A binder to this site on the mutator protein (7,8-dihydro-8-oxoguanine-triphosphatase) faces mixed chemistry. A helical stretch interleaves greasy side chains with polar and acidic ones, and beside it a strand offers backbone hydrogen-bonding groups. Covering such a surface means deciding where to bury carbon and where to replace the water that polar groups lose.

Nothing here was measured: the structures are predicted, and every statement about binding is inferred from them.

Target: MTVRTPDPNPGWLSEGDLYEARSRLPMIYVEAVPVRLDPLGYVNEVGLLLQADDDASMIRSLVSGRVLYRETIRAALMRHIEKDLGPLALPQLPLSPVPFTVAEYFPAPSQTGFTDERQHAVSLAYVIPVTGECSPRQDALELTWMTPQEVLSPLVQAEFDGGRGELVKQALAFAGFNPA

Starting antibody Fv: VH: EVQLQESGPSLVKPSQTLSLTCSVTGDSVTHSIQSWIRKFPGNKLEYMGYIRINGRTSYHPSLKSRISITRDTSKNQYYLQLNSVTTEDTATYYCARFTMDYWGQGTSVTVSS VL: DIVLTQSPATLSVTPGDSVSLSCRASQSVGEFLHWYQQKSHESPRLLIKYATTLASGIPSRFSGSGSGTDFTLSINSVETEDFGMYFCQQEESSPLTFGGGTKLEIK

Structure prediction before any mutation:
Amino acid sequence: MTVRTPDPNPGWLSEGDLYEARSRLPMIYVEAVPVRLDPLGYVNEVGLLLQADDDASMIRSLVSGRVLYRETIRAALMRHIEKDLGPLALPQLPLSPVPFTVAEYFPAPSQTGFTDERQHAVSLAYVIPVTGECSPRQDALELTWMTPQEVLSPLVQAEFDGGRGELVKQALAFAGFNPA
Amino acid sequence: EVQLQESGPSLVKPSQTLSLTCSVTGDSVTHSIQSWIRKFPGNKLEYMGYIRINGRTSYHPSLKSRISITRDTSKNQYYLQLNSVTTEDTATYYCARFTMDYWGQGTSVTVSS
Amino acid sequence: DIVLTQSPATLSVTPGDSVSLSCRASQSVGEFLHWYQQKSHESPRLLIKYATTLASGIPSRFSGSGSGTDFTLSINSVETEDFGMYFCQQEESSPLTFGGGTKLEIK
């Protein structure tokens, strides 16, 4: 007779368990493109993270993180927005958020154009209006607000890693912004 | 507020190496694209090259064999090195930062014997 | 290399005139075209970014138009402080390049 003990931390994985999961399963992520809207509801600014790749190198990134076991998508989005933008960001989320796209990340360059060397991941991507004060809570994480035109420029696009520049282009096409 | 300041020699002999420093204050040199631009006599501007936030560089093709742009994050500086200069390299040299909203004051460099 | 051709090379005007400065690209740069002003003994100053967007702190008498290969900087009612050099610059592809400039001078 085998008694199955409930998982004491059903959403959180130890470092070793996470490594094991990543070797066997596609991981589920959410990604958020935080935006500030003008009075007409068009995107005025896009919130981009600046993250250390190592001591001498930086990359552009997005609000992101794993969906935990038994966690809803909305709960995961709120948790990662707070983690990456702080508790005063005041995100505007519907009860049942709908992603503007799904990005499939693979450990090596592939047909999807999305790469994450650590894992195979399926990411649900969202445009998230924010109205509050955004202040990253992590020391190695900075926040920059850019206009849609700045984000779309070839120079800024080249700062993204893993195909995320294209993801932000798709976010802007979905949400719409004022032409200059 | 981000500020940029060029420093280096005002006179360099032909065939030598021109070395300039841009000191950045108000933000990290790794947080944006950092550029070198020069203005020739006669009011012509040349975008010499830049270093990206990931450390990769891009150079004007006419300079590619003699130019190097590097940075030092501990000093919050980035550098221009231009080898084998000639009198045609006489110019005012500027450092600038994306989106070219921030420019140094410029430093005049003369290449002559 | 993308060549930017500015015309006219020199434009002599009286304060209060309205003027247009041209920048033509040898191939499409989309909207990735900027305009700079440089007065004597000063560093360049960004006026217009992304062809049409007024930079922070720039007077509304300046405006930009165009896309692709043909671009225009317009100054409505030139003021005495507007005299100097004007450059366009493309950000579409490396190497990044500047136009040859237009000198705006008092008549």

Binder residues are marked HC (heavy chain) or LC (light chain), and unmarked residues belong to the target. Numbering runs sequentially along each chain. Each design is made from the baseline, the best design so far, and compared with it.

The first design, HC I33→P, is computed to be strongly unfavorable. The CDR-H1 isoleucine rests against L155, whereas the proline variant yields no reliable complex. Proline restricts the backbone and might unsettle the loop in this setting, but there are no new contacts to show a cause.

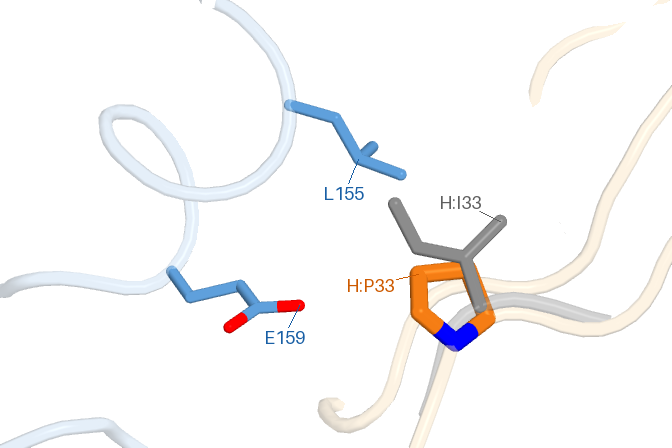
HC I33→P beside target L155 and E159, with the old side chain gray, the new one orange and target residues blue. Throughout, dashed lines are the polar contacts of just the one model drawn; the description keeps to bonds found in a majority of the models.

HC Y50→A/LC E92→D leaves the ranking about where it was. The CDR-H2 tyrosine only grazes L155, and alanine makes no lasting contact. In CDR-L3, either acid just brushes P154. Both positions seem peripheral here, and the starting design remains the baseline.

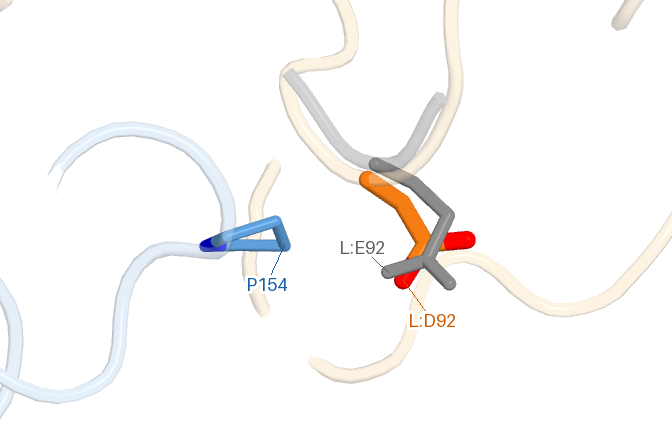
LC E92→D near target P154.

HC Y50→F/LC Y50→T ranks far lower, and no dependable binding arrangement emerges. The CDR-L2 tyrosine had lain across Q149, E150 and S153, a span threonine is too short to cover. Since HC 50 tolerated alanine, suspicion falls on the LC change, though it is not tested alone.

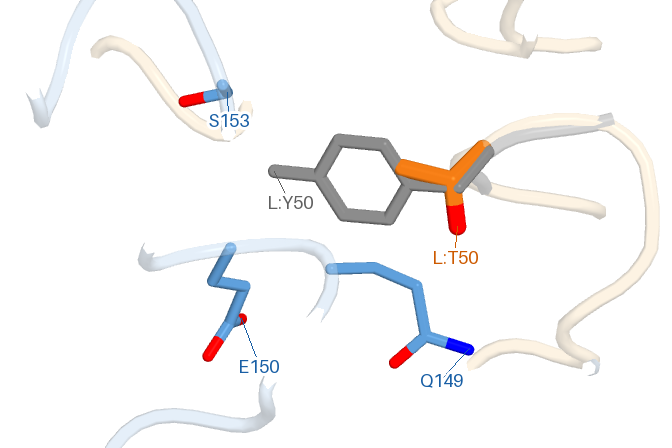
LC Y50→T laid onto the earlier design's pose, with target Q149, E150 and S153.

With HC R52→L, the modelled interaction gets stronger, and this becomes the baseline. The CDR-H2 arginine had hydrogen-bonded to the L155 backbone; leucine instead nestles against A158 and E159. Its neighbors adjust: HC I33 reaches E159, HC I53 gains a backbone hydrogen bond to E159 while leaving I59, and HC N54 bonds to the A158 backbone. A compact nonpolar side chain apparently lets the loop settle against the helix.

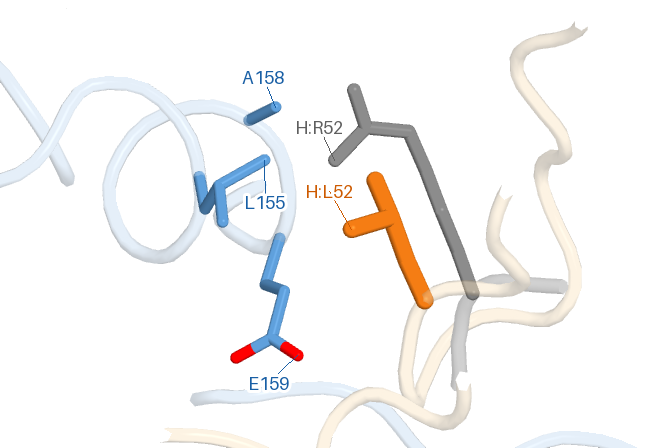
HC R52→L with target L155, A158 and E159.

On this baseline, HC I33→P is predicted to be harmless, with no clear gain. Proline keeps isoleucine's contacts with L155 and E159, the HC H31 backbone bonds to R60, and HC L52 reaches L155. The change is not kept, but the contrast with the first design shows how much a substitution can depend on its neighbors, here HC 52.

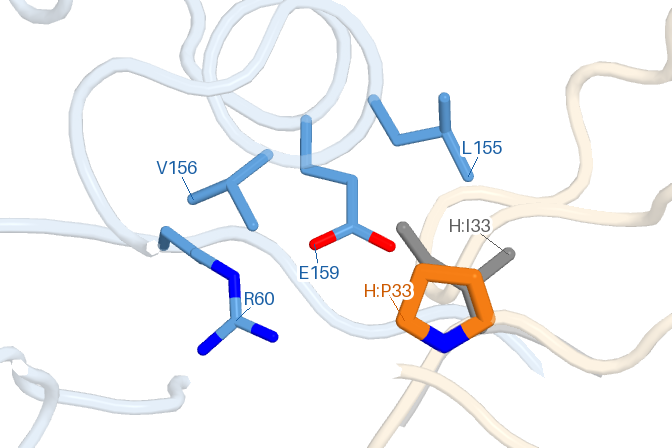
HC I33→P with target R60, L155, V156 and E159.

HC R56→I is favored by the calculation and joins the baseline. This CDR-H2 arginine had a salt bridge to D161 and a hydrogen bond to the A158 backbone, while isoleucine merely skims A158. The contacts alone do not explain the gain. Possibly those polar bonds never repaid the cost of desolvating and immobilizing a long, charged side chain.

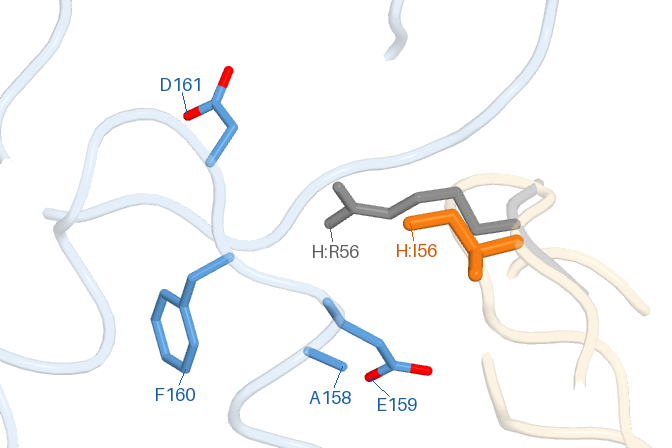
HC R56→I with target A158, E159, F160 and D161.

The calculation strongly disfavors HC I33→F/LC F32→L. The new HC phenylalanine keeps L155 but loses E159. In CDR-L1, the old ring covered L152, S153 and P154, of which leucine retains only P154, and LC L96 comes away from L155. Crowding on one side, lost coverage on the other, or both could be responsible.

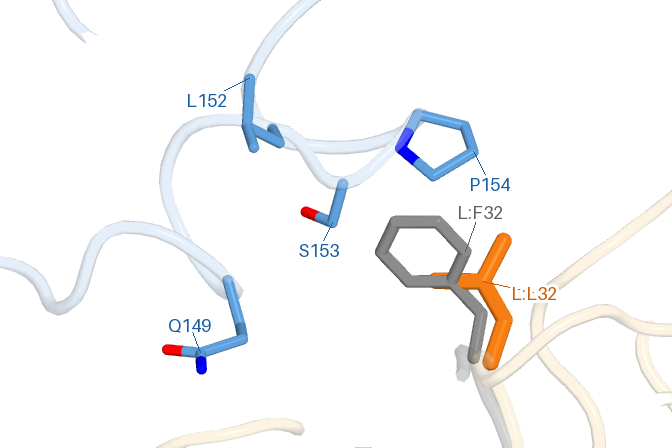
LC F32→L with target Q149, L152, S153 and P154.

HC H31→N ranks lower. In the baseline this CDR-H1 histidine leans on the target's L50, whereas asparagine contacts E142 instead. A flat ring probably covers leucine better than a small polar amide does, so histidine stays.

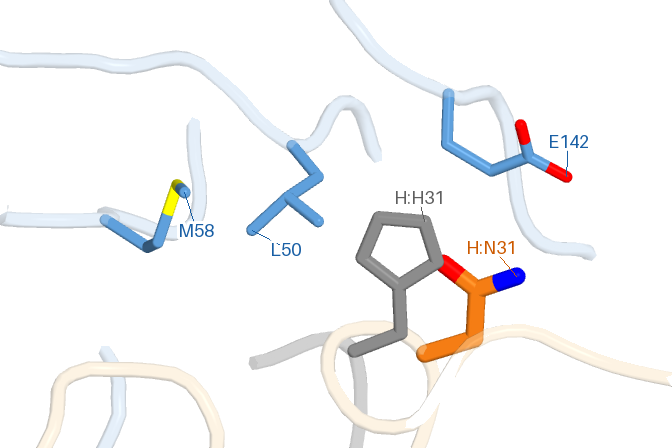
HC H31→N with target L50, M58 and E142.

HC I53→V makes little difference to the ranking and is not retained. The shorter CDR-H2 side chain gives up M58 and R60, along with backbone pairing to M58, but finds L50 and keeps its hold on E159. HC H31 meanwhile touches E142, and HC N54 bonds to the E159 backbone. The gains seem to offset the losses.

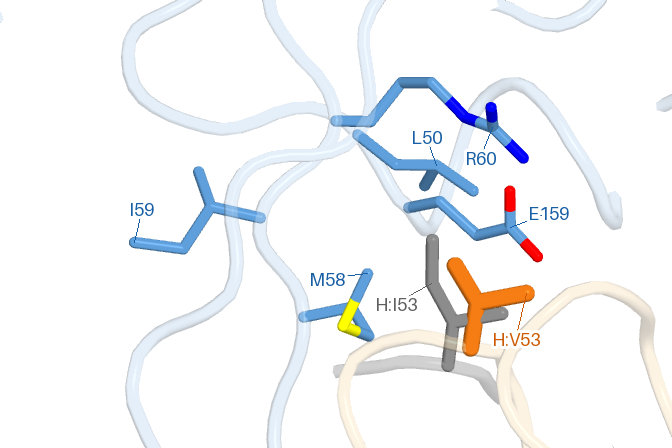
HC I53→V with target L50, M58, I59, R60 and E159.

LC E31→F is computed to be favorable and is carried forward. The CDR-L1 glutamate hardly reached Q149 and P179, while phenylalanine lies against Q149 and L152. The likely benefit is that a poorly engaged charge gives way to a ring that shields nonpolar surface.

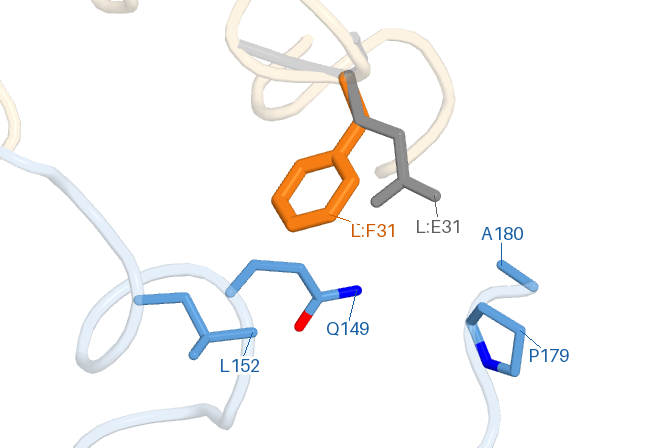
LC E31→F with target Q149, L152, P179 and A180.

LC F32→K/LC E91→L is predicted to be very harmful, leaving no trustworthy model of the complex. It replaces the ring over L152, S153 and P154 with a flexible cation, and removes the CDR-L3 carboxylate that hydrogen-bonds to S153. Either loss could be decisive.

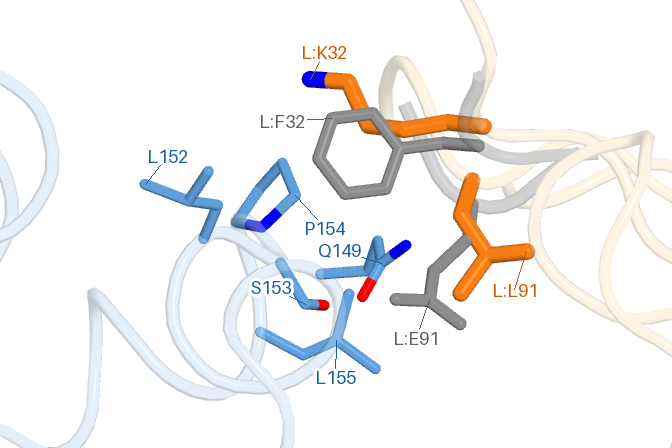
LC F32→K/LC E91→L laid onto the earlier design's pose, with target Q149, L152, S153, P154 and L155.

Under HC L52→I/LC F31→L, the modelled interaction gets much weaker. Isoleucine keeps A158 but loses E159, and the hydrogen bonds from HC I53 to E159 and HC N54 to A158 disappear. The LC leucine finds no stable partner. New contacts from HC F98 and LC E91 to L155 do not compensate. Both changes preserve hydrophobicity, so shape seems to matter at one or both positions.

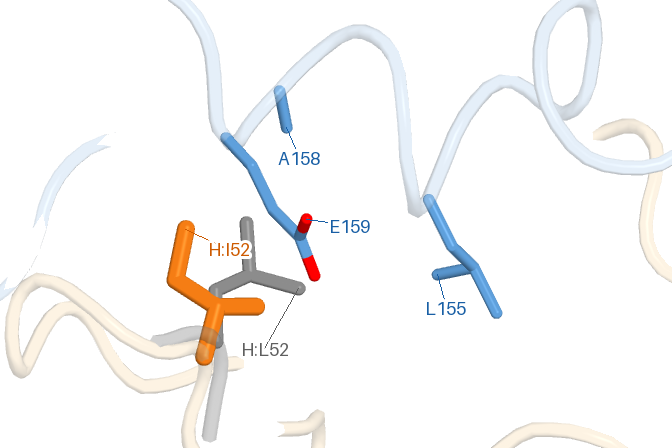
HC L52→I with target L155, A158 and E159.

HC I33→P/HC T99→P ranks higher, and both changes enter the baseline. Each proline keeps its predecessor's partners: L155 and E159 for HC 33, and E150 for HC 99 in CDR-H3. The HC H31 backbone again bonds to R60, and framework HC R71 bonds to the A56 backbone. Stiffer loops may hold a fitting shape more readily, although neither proline can be credited alone.

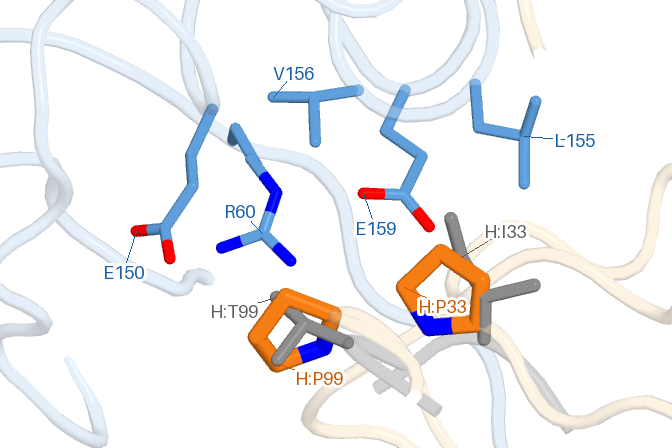
HC I33→P/HC T99→P with target R60, E150, L155, V156 and E159.

HC N54→T is computed to be roughly neutral, so asparagine remains. Backbone pairing with M58 survives, the hydrogen bond to A158 is traded for contact with E159, and HC H31 leaves E142. The main chain may matter more here than the choice between these small polar side chains.

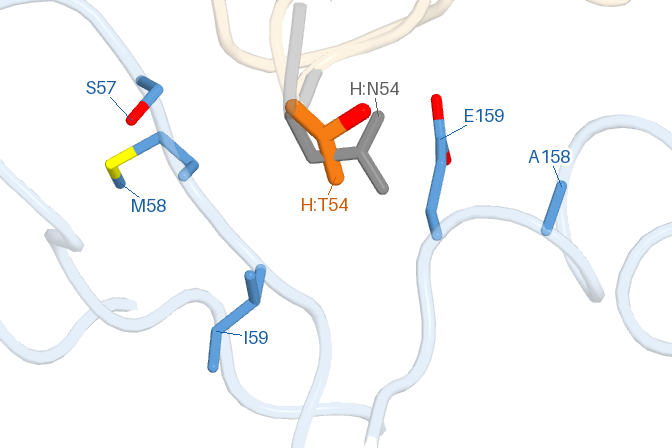
HC N54→T with target S57, M58, I59, A158 and E159.

HC P33→I/LC E91→D is heavily disfavored by the calculation. Isoleucine still meets L155 and E159, but the shorter aspartate loses the S153 hydrogen bond and only grazes P154 and L155. Also gone are the links from HC H31 to R60, HC L52 to L155 and HC F98 to E150. Isoleucine served in earlier baselines, which makes the shortened acid the likelier cause, though this is not isolated.

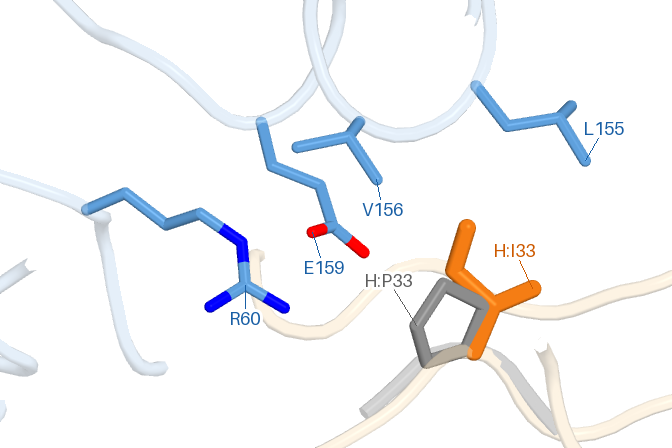
HC P33→I with target R60, L155, V156 and E159.

The best design therefore carries HC I33→P/HC R52→L/HC R56→I/HC T99→P/LC E31→F. It ranks far higher than the start, with a confidently predicted interface.

Its sequence: VH: EVQLQESGPSLVKPSQTLSLTCSVTGDSVTHSPQSWIRKFPGNKLEYMGYILINGITSYHPSLKSRISITRDTSKNQYYLQLNSVTTEDTATYYCARFPMDYWGQGTSVTVSS VL: DIVLTQSPATLSVTPGDSVSLSCRASQSVGFFLHWYQQKSHESPRLLIKYATTLASGIPSRFSGSGSGTDFTLSINSVETEDFGMYFCQQEESSPLTFGGGTKLEIK

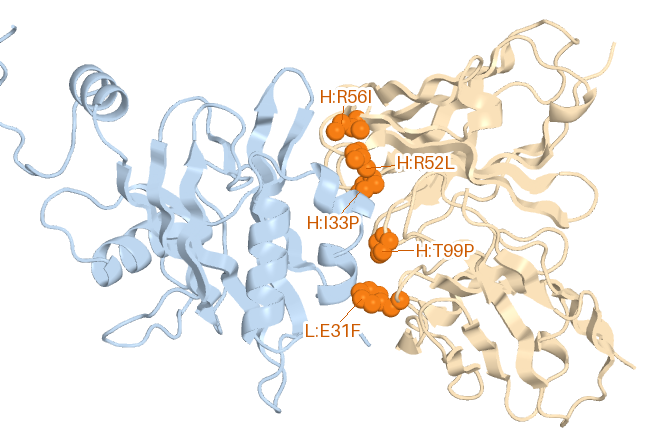
The whole final complex, with the target pale blue, the binder pale orange and side chains that differ from the start as orange spheres.

For this target, the predictions favor broad nonpolar coverage of the helical stretch from Q149 to E159, secured by well-placed hydrogen bonds. That means phenylalanine at LC 31 against Q149 and L152, leucine at HC 52 against L155, A158 and E159, and isoleucine over arginine at HC 56. Along the strand, they favor histidine at HC 31 on L50, with the HC 53 and HC 54 backbone near M58; valine and threonine, respectively, are tolerated there. Prolines at HC 33 and HC 99 are favored together once HC L52 is present.

On evidence from paired changes only, they also favor keeping the rings of LC F32 and LC Y50 and the full reach of LC E91 to S153. Avoid shrinking those side chains, adding bulk at HC 33, or assuming that one hydrophobic shape can stand in for another.